Designing an antibody Fv against the mRNA interferase RelE/StbE

The starting design is an antibody Fv whose heavy chain (HC) and light chain (LC) sit against a mostly helical face of RelE/StbE from Pasteurellaceae.

Target: MTYSLVLSSTFTKMFKRIDIRQGERILAFLLDNIDGCEDPRAHGKQLKGELRDKWSYRIGDYRVLASIDDGVVTVTATEVDHRKQVYKRR

Starting design: VH: EVQLVESGGGLVQPGGSLRLSCAASGFSVLGASMHWVRQAPGKGLEWVGLIILLLGVTIYDPKFQDRATISADNSKNTAYLQMNSLRAEDTAVYYCARLTSTGTLYWGQGTLVTVSS VL: DIQMTQSPSSLSASVGDRVTITCRASRDISNELNWYQQKPGKAPKVLIYYANRLAEGVPSRFSGSGSGTDYTLTISSLQPEDFATYYCLQMFSLLSTFGQGTKVEIK

Modelled complex:
Amino acid sequence: MTYSLVLSSTFTKMFKRIDIRQGERILAFLLDNIDGCEDPRAHGKQLKGELRDKWSYRIGDYRVLASIDDGVVTVTATEVDHRKQVYKRR
Amino acid sequence: EVQLVESGGGLVQPGGSLRLSCAASGFSVLGASMHWVRQAPGKGLEWVGLIILLLGVTIYDPKFQDRATISADNSKNTAYLQMNSLRAEDTAVYYCARLTSTGTLYWGQGTLVTVSS
Amino acid sequence: DIQMTQSPSSLSASVGDRVTITCRASRDISNELNWYQQKPGKAPKVLIYYANRLAEGVPSRFSGSGSGTDYTLTISSLQPEDFATYYCLQMFSLLSTFGQGTKVEIK
């Protein structure tokens, strides 16, 4: 059972604000480790509280939030942002 | 497994055009950064440019800006390099490559273009 | 754009020799430098990434060092299969640039 990667429109909108070189690294991580993988949870950490249905992947100073749907065997990348500024605020 | 297969090389007359294909398997071109690099016989490697289809971004070395077009077709999972106004110095093996998570290039086998009158 | 000056352009060495190849960038590239090996008729193969990290499957006789503008590839004990051409590539700038290459030949 292998998971397919889907990129949400929200992810794509946020992604366009990211430095192109760093964006290349984020995409390469998702292709190498998430798309077609057997265990998408092994590569990330489950968030807590109200976001406990979301998973987080770290790529350098960036974080990708994703939903994992085992019923349709899909990982949906939903958000991407710089870890330091966003995480520190909450 | 990841594979990149270039095609479309061959003999072209000066002033002509070429369109090279880079068929990808084992990953989606939509979410990749795809690069083109060339090497003239007996010479070094020369970076041509890149495409990130998801962002609609293409970047070229200024040397090629006026006569090269890099594109991709997600439905065929293929990246392309179009070059116009070819000269003898454009004779080279042309490689496509994908950027990996370590920031390195994963290369195809290359396709030879010969520009000869 | 960033110029990469690779030296020497060629060298002759014997099996067992220590070989050192350098690349100098026209500006600080923050270790965003890779080293590639290329044998005739073949596509390049990565040896070192991020200046000093060994790529998977690459023998430990290869190492990378340096920072800022000055980078070095070292082969601690040259083997027969190491006779090839070596290239550095900076990926700090979106306009990626190669060094001109170093051909390592048998003495």
């Amino acid at each position: 059972m292998t998971y397919s990667l889907v990129l949400s429109s929200t992810f794509t909108k946020m992604f366009k604000r990211i430095d192109i070189r760093q964006g290349e690294r984020i995409l390469a991580f998702l292709l190498d480790n998430i798309d077609g993988c057997e265990d998408p949870r092994a590569h990330g950490k489950q968030l807590k509280g109200e976001l406990r249905d979301k998973w987080s992947y770290r790529i350098g100073d960036y974080r990708v939030l994703a939903s994992i749907d085992d019923g349709v065997v899909t990982v949906t990348a939903t958000e991407v942002d710089h870890r330091k500024q966003v995480y520190k605020r909450r | 497994e990841v594979q990149l297969v270039e095609s479309g090389g061959g003999l072209v007359q000066p002033g002509g055009s070429l369109r090279l294909s880079c068929a990808a398997s084992g990953f989606s071109v939509l979410g990749a950064s795809m690069h083109w690099v060339r090497q003239a016989p007996g010479k070094g490697l020369e970076w041509v440019g890149l495409i990130i289809l998801l962002l609609g971004v293409t970047i070229y070395d200024p040397k090629f800006q006026d006569r090269a077009t890099i594109s991709a077709d997600n439905s065929k999972n293929t990246a392309y390099l179009q070059m116009n106004s070819l000269r003898a110095e454009d004779t080279a093996v042309y490689y496509c490559a994908r950027l990996t998570s370590t920031g390195t290039l994963y290369w195809g086998q290359g396709t030879l273009v010969t520009v000869s009158s | 754009d960033i110029q990469m000056t690779q030296s020497p352009s060629s060298l002759s060495a014997s099996v067992g020799d220590r070989v050192t190849i350098t690349c100098r960038a026209s500006r600080d590239i923050s270790n965003e430098l890779n080293w590639y090996q290329q044998k005739p008729g073949k596509a390049p193969k990565v040896l070192i990434y991020y200046a000093n990290r060994l790529a998977e499957g690459v023998p430990s006789r290869f190492s990378g060092s340096g920072s800022g503008t000055d980078y070095t590839l070292t082969i601690s004990s040259l083997q027969p299969e190491d006779f090839a051409t070596y290239y550095c590539l900076q990926m700090f700038s979106l306009l990626s640039t190669f060094g001109q290459g170093t051909k390592v030949e048998i003495k």

Numbering runs sequentially along each chain, not by an antibody scheme. Residues marked HC or LC are the binder's, and all others are the target's. The HC loops cover a hydrophobic patch around Phe15 and hydrogen-bond to Glu24 and Asp32, while the LC meets Arg21 and Arg25.

Every structure and effect here comes from computed predictions, not measurements. Each step mutates the template, the best design so far.

Step 1 changes HC valine 57 to histidine and LC serine 96 to threonine. The valine packs against Ile20, and the serine hydrogen-bonds to Arg21. Would the variant be expected to bind less well than the template?

Result: No, comparable binding is predicted, and the template stays. Both contacts survive, with threonine still offering a hydroxyl.

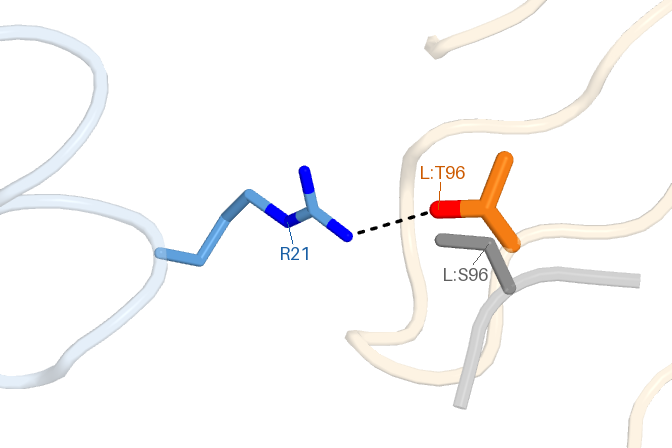
LC serine 96 to threonine beside Arg21, with the old side chain gray, the new one orange and the target blue. Here and below, any dashes link polar atoms that lie close in one sampled model; a bond that most other predictions lack is treated as absent in the text.

Step 2 changes HC serine 33 to arginine. The serine nestles against Glu24 and hydrogen-bonds to it. Is the variant expected to hold on as well?

Result: No, its predicted hold is far weaker, and no reliable pose emerges. Arginine complements glutamate in charge but is probably too large here.

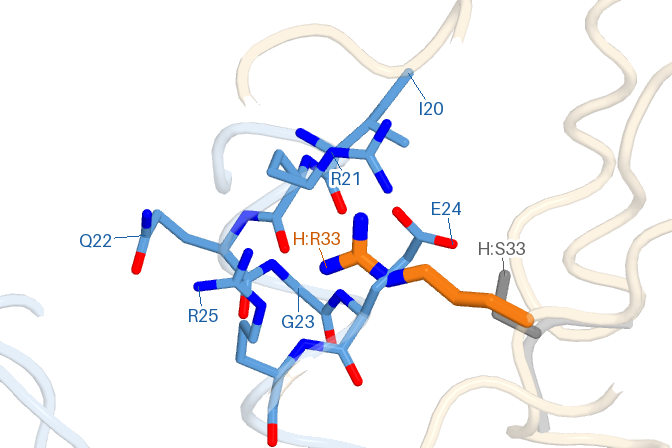
HC serine 33 to arginine, overlaid on the template's pose near Ile20, Arg21 and Glu24.

Step 3 changes HC alanine 32 to proline, HC leucine 54 to tyrosine and LC serine 93 to threonine. The alanine grazes Leu31, the leucine lies against Leu7, Phe15 and Leu27, and the serine's backbone bonds to Arg21. Does this hurt predicted binding?

Result: Yes, it hurts in the prediction, and the placement becomes uncertain. Proline may strain its loop or tyrosine crowd the patch, but neither is tested alone.

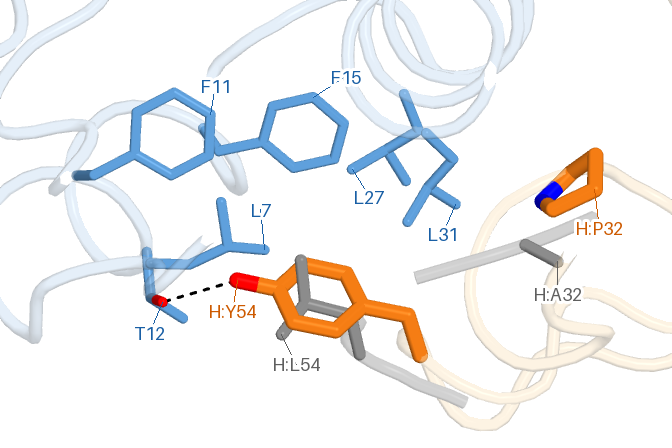
HC leucine 54 to tyrosine and HC alanine 32 to proline, near Leu7, Phe15, Leu27 and Leu31.

Step 4 changes HC glycine 31, which only brushes Leu27 and Leu31, to lysine. Is binding predicted to drop?

Result: No, it is predicted to rise greatly, and this becomes the template. The lysine packs on Leu31, hydrogen-bonds to the Leu5 backbone and forms a salt bridge with Asp35. Its long stem and charged tip apparently use surface that glycine cannot reach.

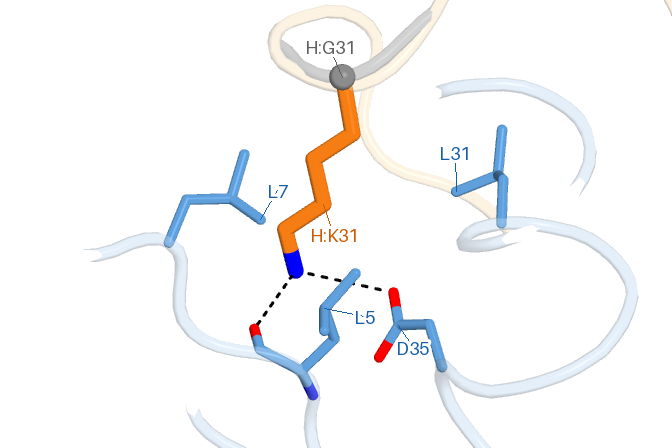
HC glycine 31 to lysine among Leu5, Leu7, Leu31 and Asp35.

Step 5 changes HC serine 28, which skims Leu31, to alanine, and HC serine 33, a partner of Glu24, to tyrosine. Would the variant be expected to bind less well than the template?

Result: Yes, much weaker binding is predicted. The pose shifts, with alanine making no stable contact and tyrosine lying against Phe15, Ile20 and Glu24, whose backbone it bonds to. Together with step 2, this suggests HC position 33 has little room.

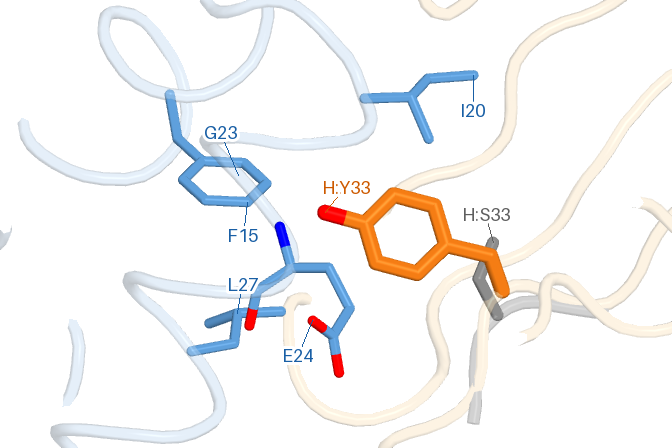
HC serine 33 to tyrosine, with the designs superimposed near Phe15, Ile20 and Glu24.

Step 6 changes HC isoleucine 52 to leucine and HC leucine 54 to isoleucine. The former rests on Glu24, the latter on Leu7, Phe15 and Leu27. Is the variant expected to hold on as well?

Result: Yes, about as well in the prediction, so the template stands. Both contacts loosen, but retaining size and hydrophobicity seems sufficient.

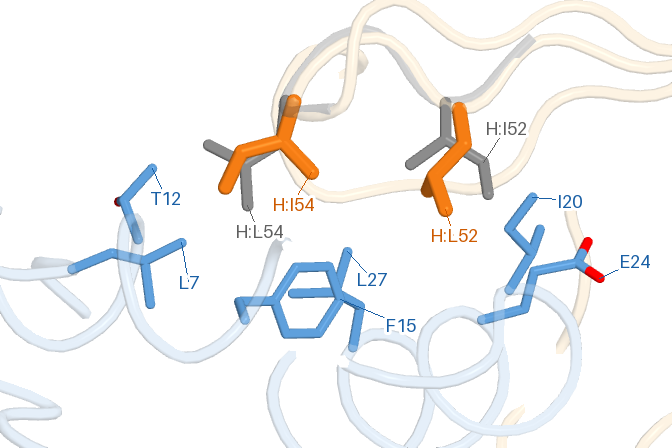
HC leucine 54 to isoleucine and HC isoleucine 52 to leucine, near Leu7, Phe15, Glu24 and Leu27.

Step 7 changes HC serine 101 to alanine, HC threonine 104 to serine and LC glutamate 32 to aspartate. The serine meets Asp32 through both backbone and side chain, the threonine has no lasting contact, and the glutamate pairs with Arg25. Does this hurt predicted binding?

Result: No, it is predicted to help, and all three mutations enter the template. Alanine loses the side-chain hydrogen bond but keeps the backbone bond and packing, aspartate retains the salt bridge, and the new serine stays clear. These contacts do not explain the gain.

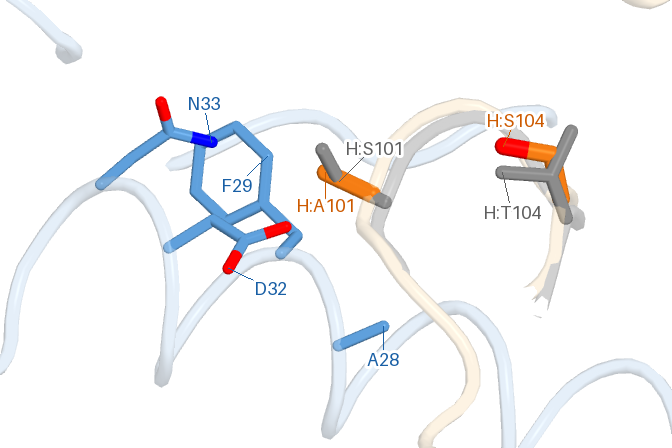
HC serine 101 to alanine and HC threonine 104 to serine, shown with Ala28, Phe29, Asp32 and Asn33.

Step 8 changes HC phenylalanine 27 to proline and HC alanine 32 to serine. The phenylalanine packs on Leu31, and the alanine grazes Leu27 and Leu31. Is binding predicted to drop?

Result: Yes, it is predicted to drop. Both replacements still reach Leu31, but HC Arg98 stops packing there and HC Lys31 loses its salt bridge. The loop may be distorted.

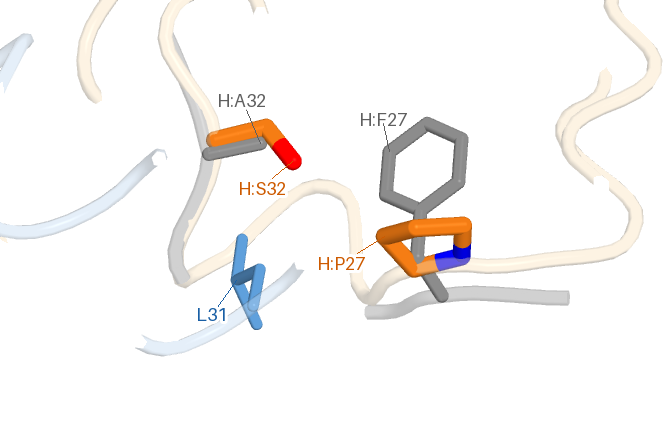
HC phenylalanine 27 to proline and HC alanine 32 to serine, beside Leu31.

Step 9 changes HC arginine 98 to tyrosine. The arginine leans on Leu31 and forms a salt bridge with Asp32. Would the variant be expected to bind less well than the template?

Result: Yes, weaker binding is predicted. Tyrosine keeps the packing but loses the charge pair, and HC Lys31 slips off Leu31. Both the missing charge and the ring's bulk may contribute.

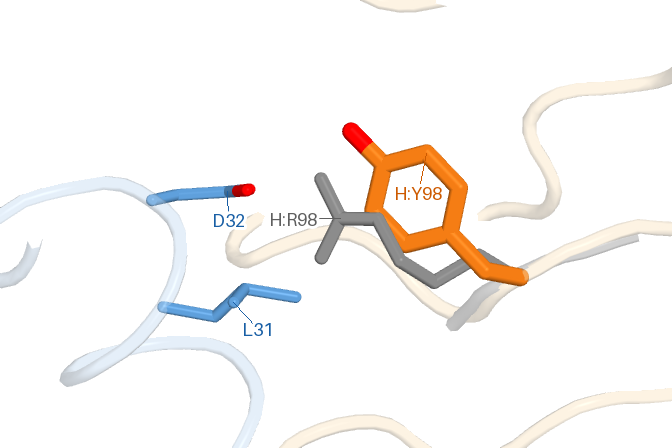
HC arginine 98 to tyrosine, beside Leu31 and Asp32.

Step 10 changes the same HC arginine 98 to glutamine, and HC leucine 99, which rests on Glu24, to tyrosine. Is the variant expected to hold on as well?

Result: Yes, the predicted hold is similar, and the template remains. Glutamine only brushes Leu31 and Asp32, while tyrosine spreads across Glu24, Arg25 and Ala28, perhaps offsetting the lost salt bridge.

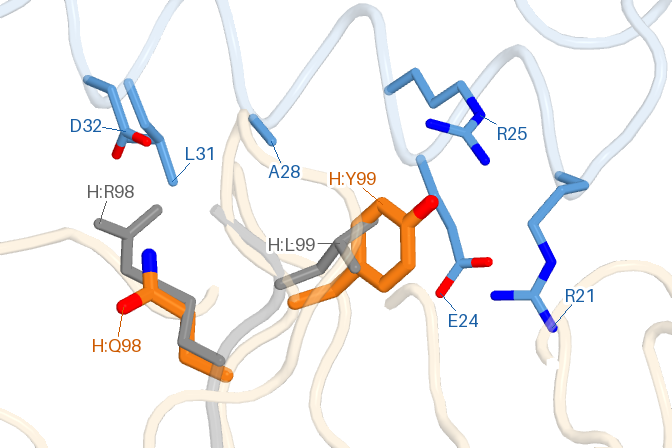
HC leucine 99 to tyrosine and HC arginine 98 to glutamine, near Glu24, Arg25, Ala28, Leu31 and Asp32.

Step 11 changes HC lysine 31 to phenylalanine and LC serine 93 to glycine. The lysine engages Leu5, Leu31 and Asp35, and the serine's backbone bonds to Arg21. Does this hurt predicted binding?

Result: No, predicted binding is essentially unchanged, so neither mutation is kept. Phenylalanine packs against Leu7 and Leu31, glycine preserves the backbone bond, and nearby contacts rearrange. Covering the leucines may matter as much as charge at HC position 31.

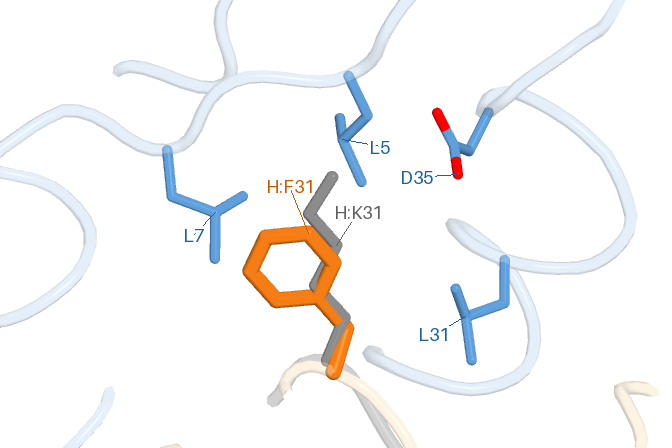
HC lysine 31 to phenylalanine among Leu5, Leu7, Leu31 and Asp35.

Step 12 changes HC leucine 54 to isoleucine, HC threonine 100 to glutamate and HC glycine 103 to histidine. The leucine contacts Leu7, Thr12, Phe15 and Leu27, the threonine skims Ala28 and Asp32, and the glycine grazes Arg25. Is binding predicted to drop?

Result: Yes, it is predicted to drop sharply. Isoleucine packs only on Leu7, histidine meets Arg21 and Arg25, and glutamate sits near the like-charged Asp32. Since step 6 tolerates this isoleucine, repulsion is a plausible cause, though not an isolated one.

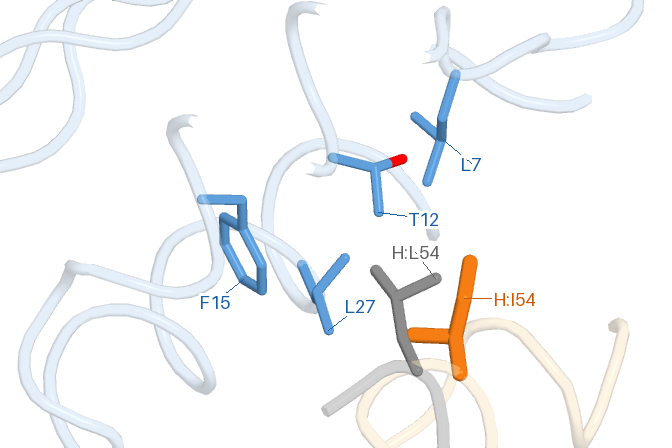
HC leucine 54 to isoleucine, near Leu7, Thr12, Phe15 and Leu27.

Step 13 changes HC threonine 100, lightly touching Ala28 and Asp32, to asparagine. Would the variant be expected to bind less well than the template?

Result: Yes, weaker binding is predicted. The same faint contacts persist and leave the loss unexplained. Threonine may help shape the loop, which could also matter in step 12.

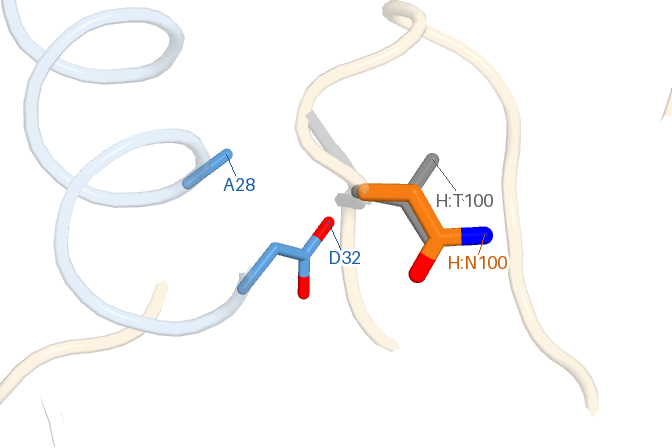
HC threonine 100 to asparagine, beside Ala28 and Asp32.

Step 14 changes HC lysine 31 to alanine, HC isoleucine 52 to aspartate and LC aspartate 32 to tyrosine. The lysine spans Leu5, Leu31 and Asp35, the isoleucine rests on Glu24, and the aspartate pairs with Arg25. Is the variant expected to hold on as well?

Result: No, its predicted hold is far weaker, with no dependable pose. Removing salt-bridge partners while placing an acid near Glu24 may add up to too much.

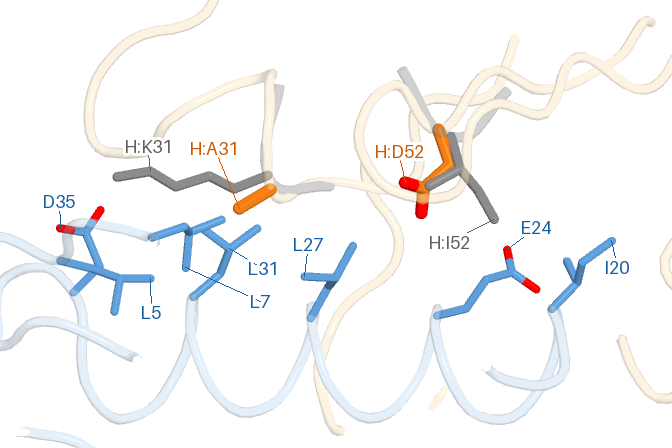
HC lysine 31 to alanine and HC isoleucine 52 to aspartate, near Leu5, Glu24, Leu31 and Asp35.

Step 15 changes HC leucine 55, which packs on Phe15 and Lys16, to lysine, and LC leucine 95, which has no stable target contact, to proline. Does this hurt predicted binding?

Result: No, it is predicted to help, and both mutations join the template. Lysine lies along Phe15 and Ile20 and hydrogen-bonds to the backbones of Lys16 and Ile18. HC Ile52, HC Ile59 and HC Leu99 gain packing, while HC Leu54 leaves Leu27. The new bonds may drive the gain, or proline, still clear of the target, may stiffen its loop.

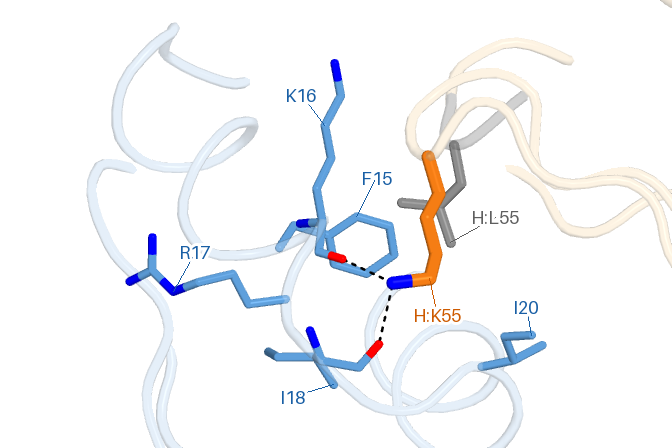
HC leucine 55 to lysine, near Phe15, Lys16, Ile18 and Ile20.

Step 16 changes HC leucine 54 to arginine, HC leucine 99 to glutamine and HC alanine 101 to glycine. The first covers Leu7, Thr12 and Phe15, the second Glu24 and Ala28, and the third Asp32. Is binding predicted to drop?

Result: Yes, a steep drop is predicted, and no trustworthy pose forms. Polar replacements probably spoil the leucines' packing, and glycine may loosen the loop.

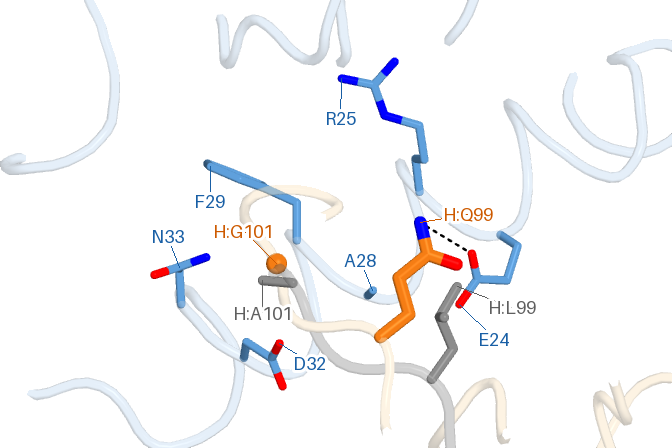
HC alanine 101 to glycine and HC leucine 99 to glutamine, near Glu24, Ala28 and Asp32.

Step 17 changes HC phenylalanine 27, which packs on Leu31, to threonine. Would the variant be expected to bind less well than the template?

Result: No, comparable binding is predicted, and the template stays. Threonine only grazes Leu31, and HC Lys31 loses its bridge to Asp35. Neither interaction seems essential, so that bridge alone is unlikely to explain step 8.

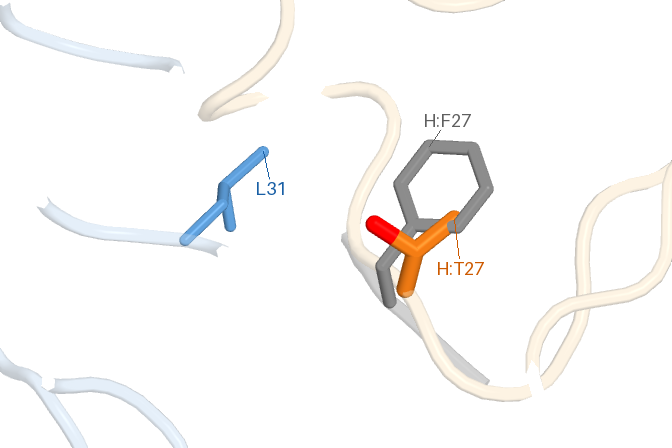
HC phenylalanine 27 to threonine, beside Leu31.

The best design combines steps 4, 7 and 15, carrying HC Lys31, HC Lys55, HC Ala101, HC Ser104, LC Asp32 and LC Pro95. It is predicted to bind far better than the start, with a confidently modelled interface.

Final design: VH: EVQLVESGGGLVQPGGSLRLSCAASGFSVLKASMHWVRQAPGKGLEWVGLIILLKGVTIYDPKFQDRATISADNSKNTAYLQMNSLRAEDTAVYYCARLTATGSLYWGQGTLVTVSS VL: DIQMTQSPSSLSASVGDRVTITCRASRDISNDLNWYQQKPGKAPKVLIYYANRLAEGVPSRFSGSGSGTDYTLTISSLQPEDFATYYCLQMFSLPSTFGQGTKVEIK

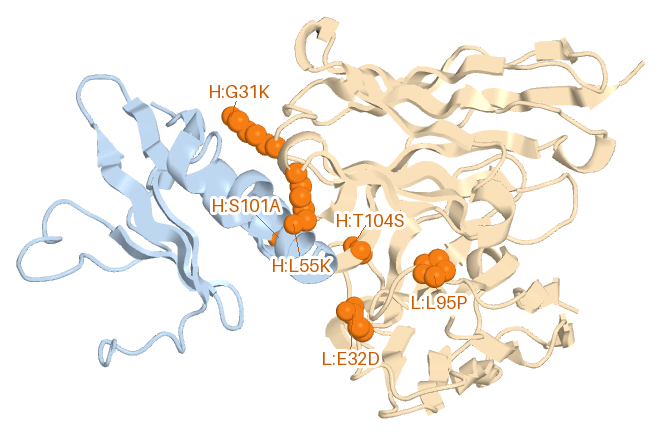
The final complex, with the target pale blue, the binder pale orange and side chains that differ from the start as orange spheres.

The predictions favor a substantial side chain at HC position 31, lysine or phenylalanine, covering Leu31 and its neighbors. They favor small HC Ser33 alongside HC His35 at Glu24, and aliphatic residues at HC positions 52 and 54 over the Phe15 patch, with HC Lys55 reaching the backbone at its edge. HC Arg98 and HC Ala101 suit Asp32, with leucine or tyrosine packing at HC position 99 and threonine at HC position 100. On the LC, they favor an acid facing Arg25 and hydrogen bonds to Arg21 from positions 91, 93 and 96.

They disfavor bulk at HC position 33, tyrosine at HC position 98 and asparagine at HC position 100. Less certainly, since these changes appear only in combinations, they disfavor acids near Glu24 or Asp32, tyrosine or arginine at HC position 54, and proline at HC position 27 or 32.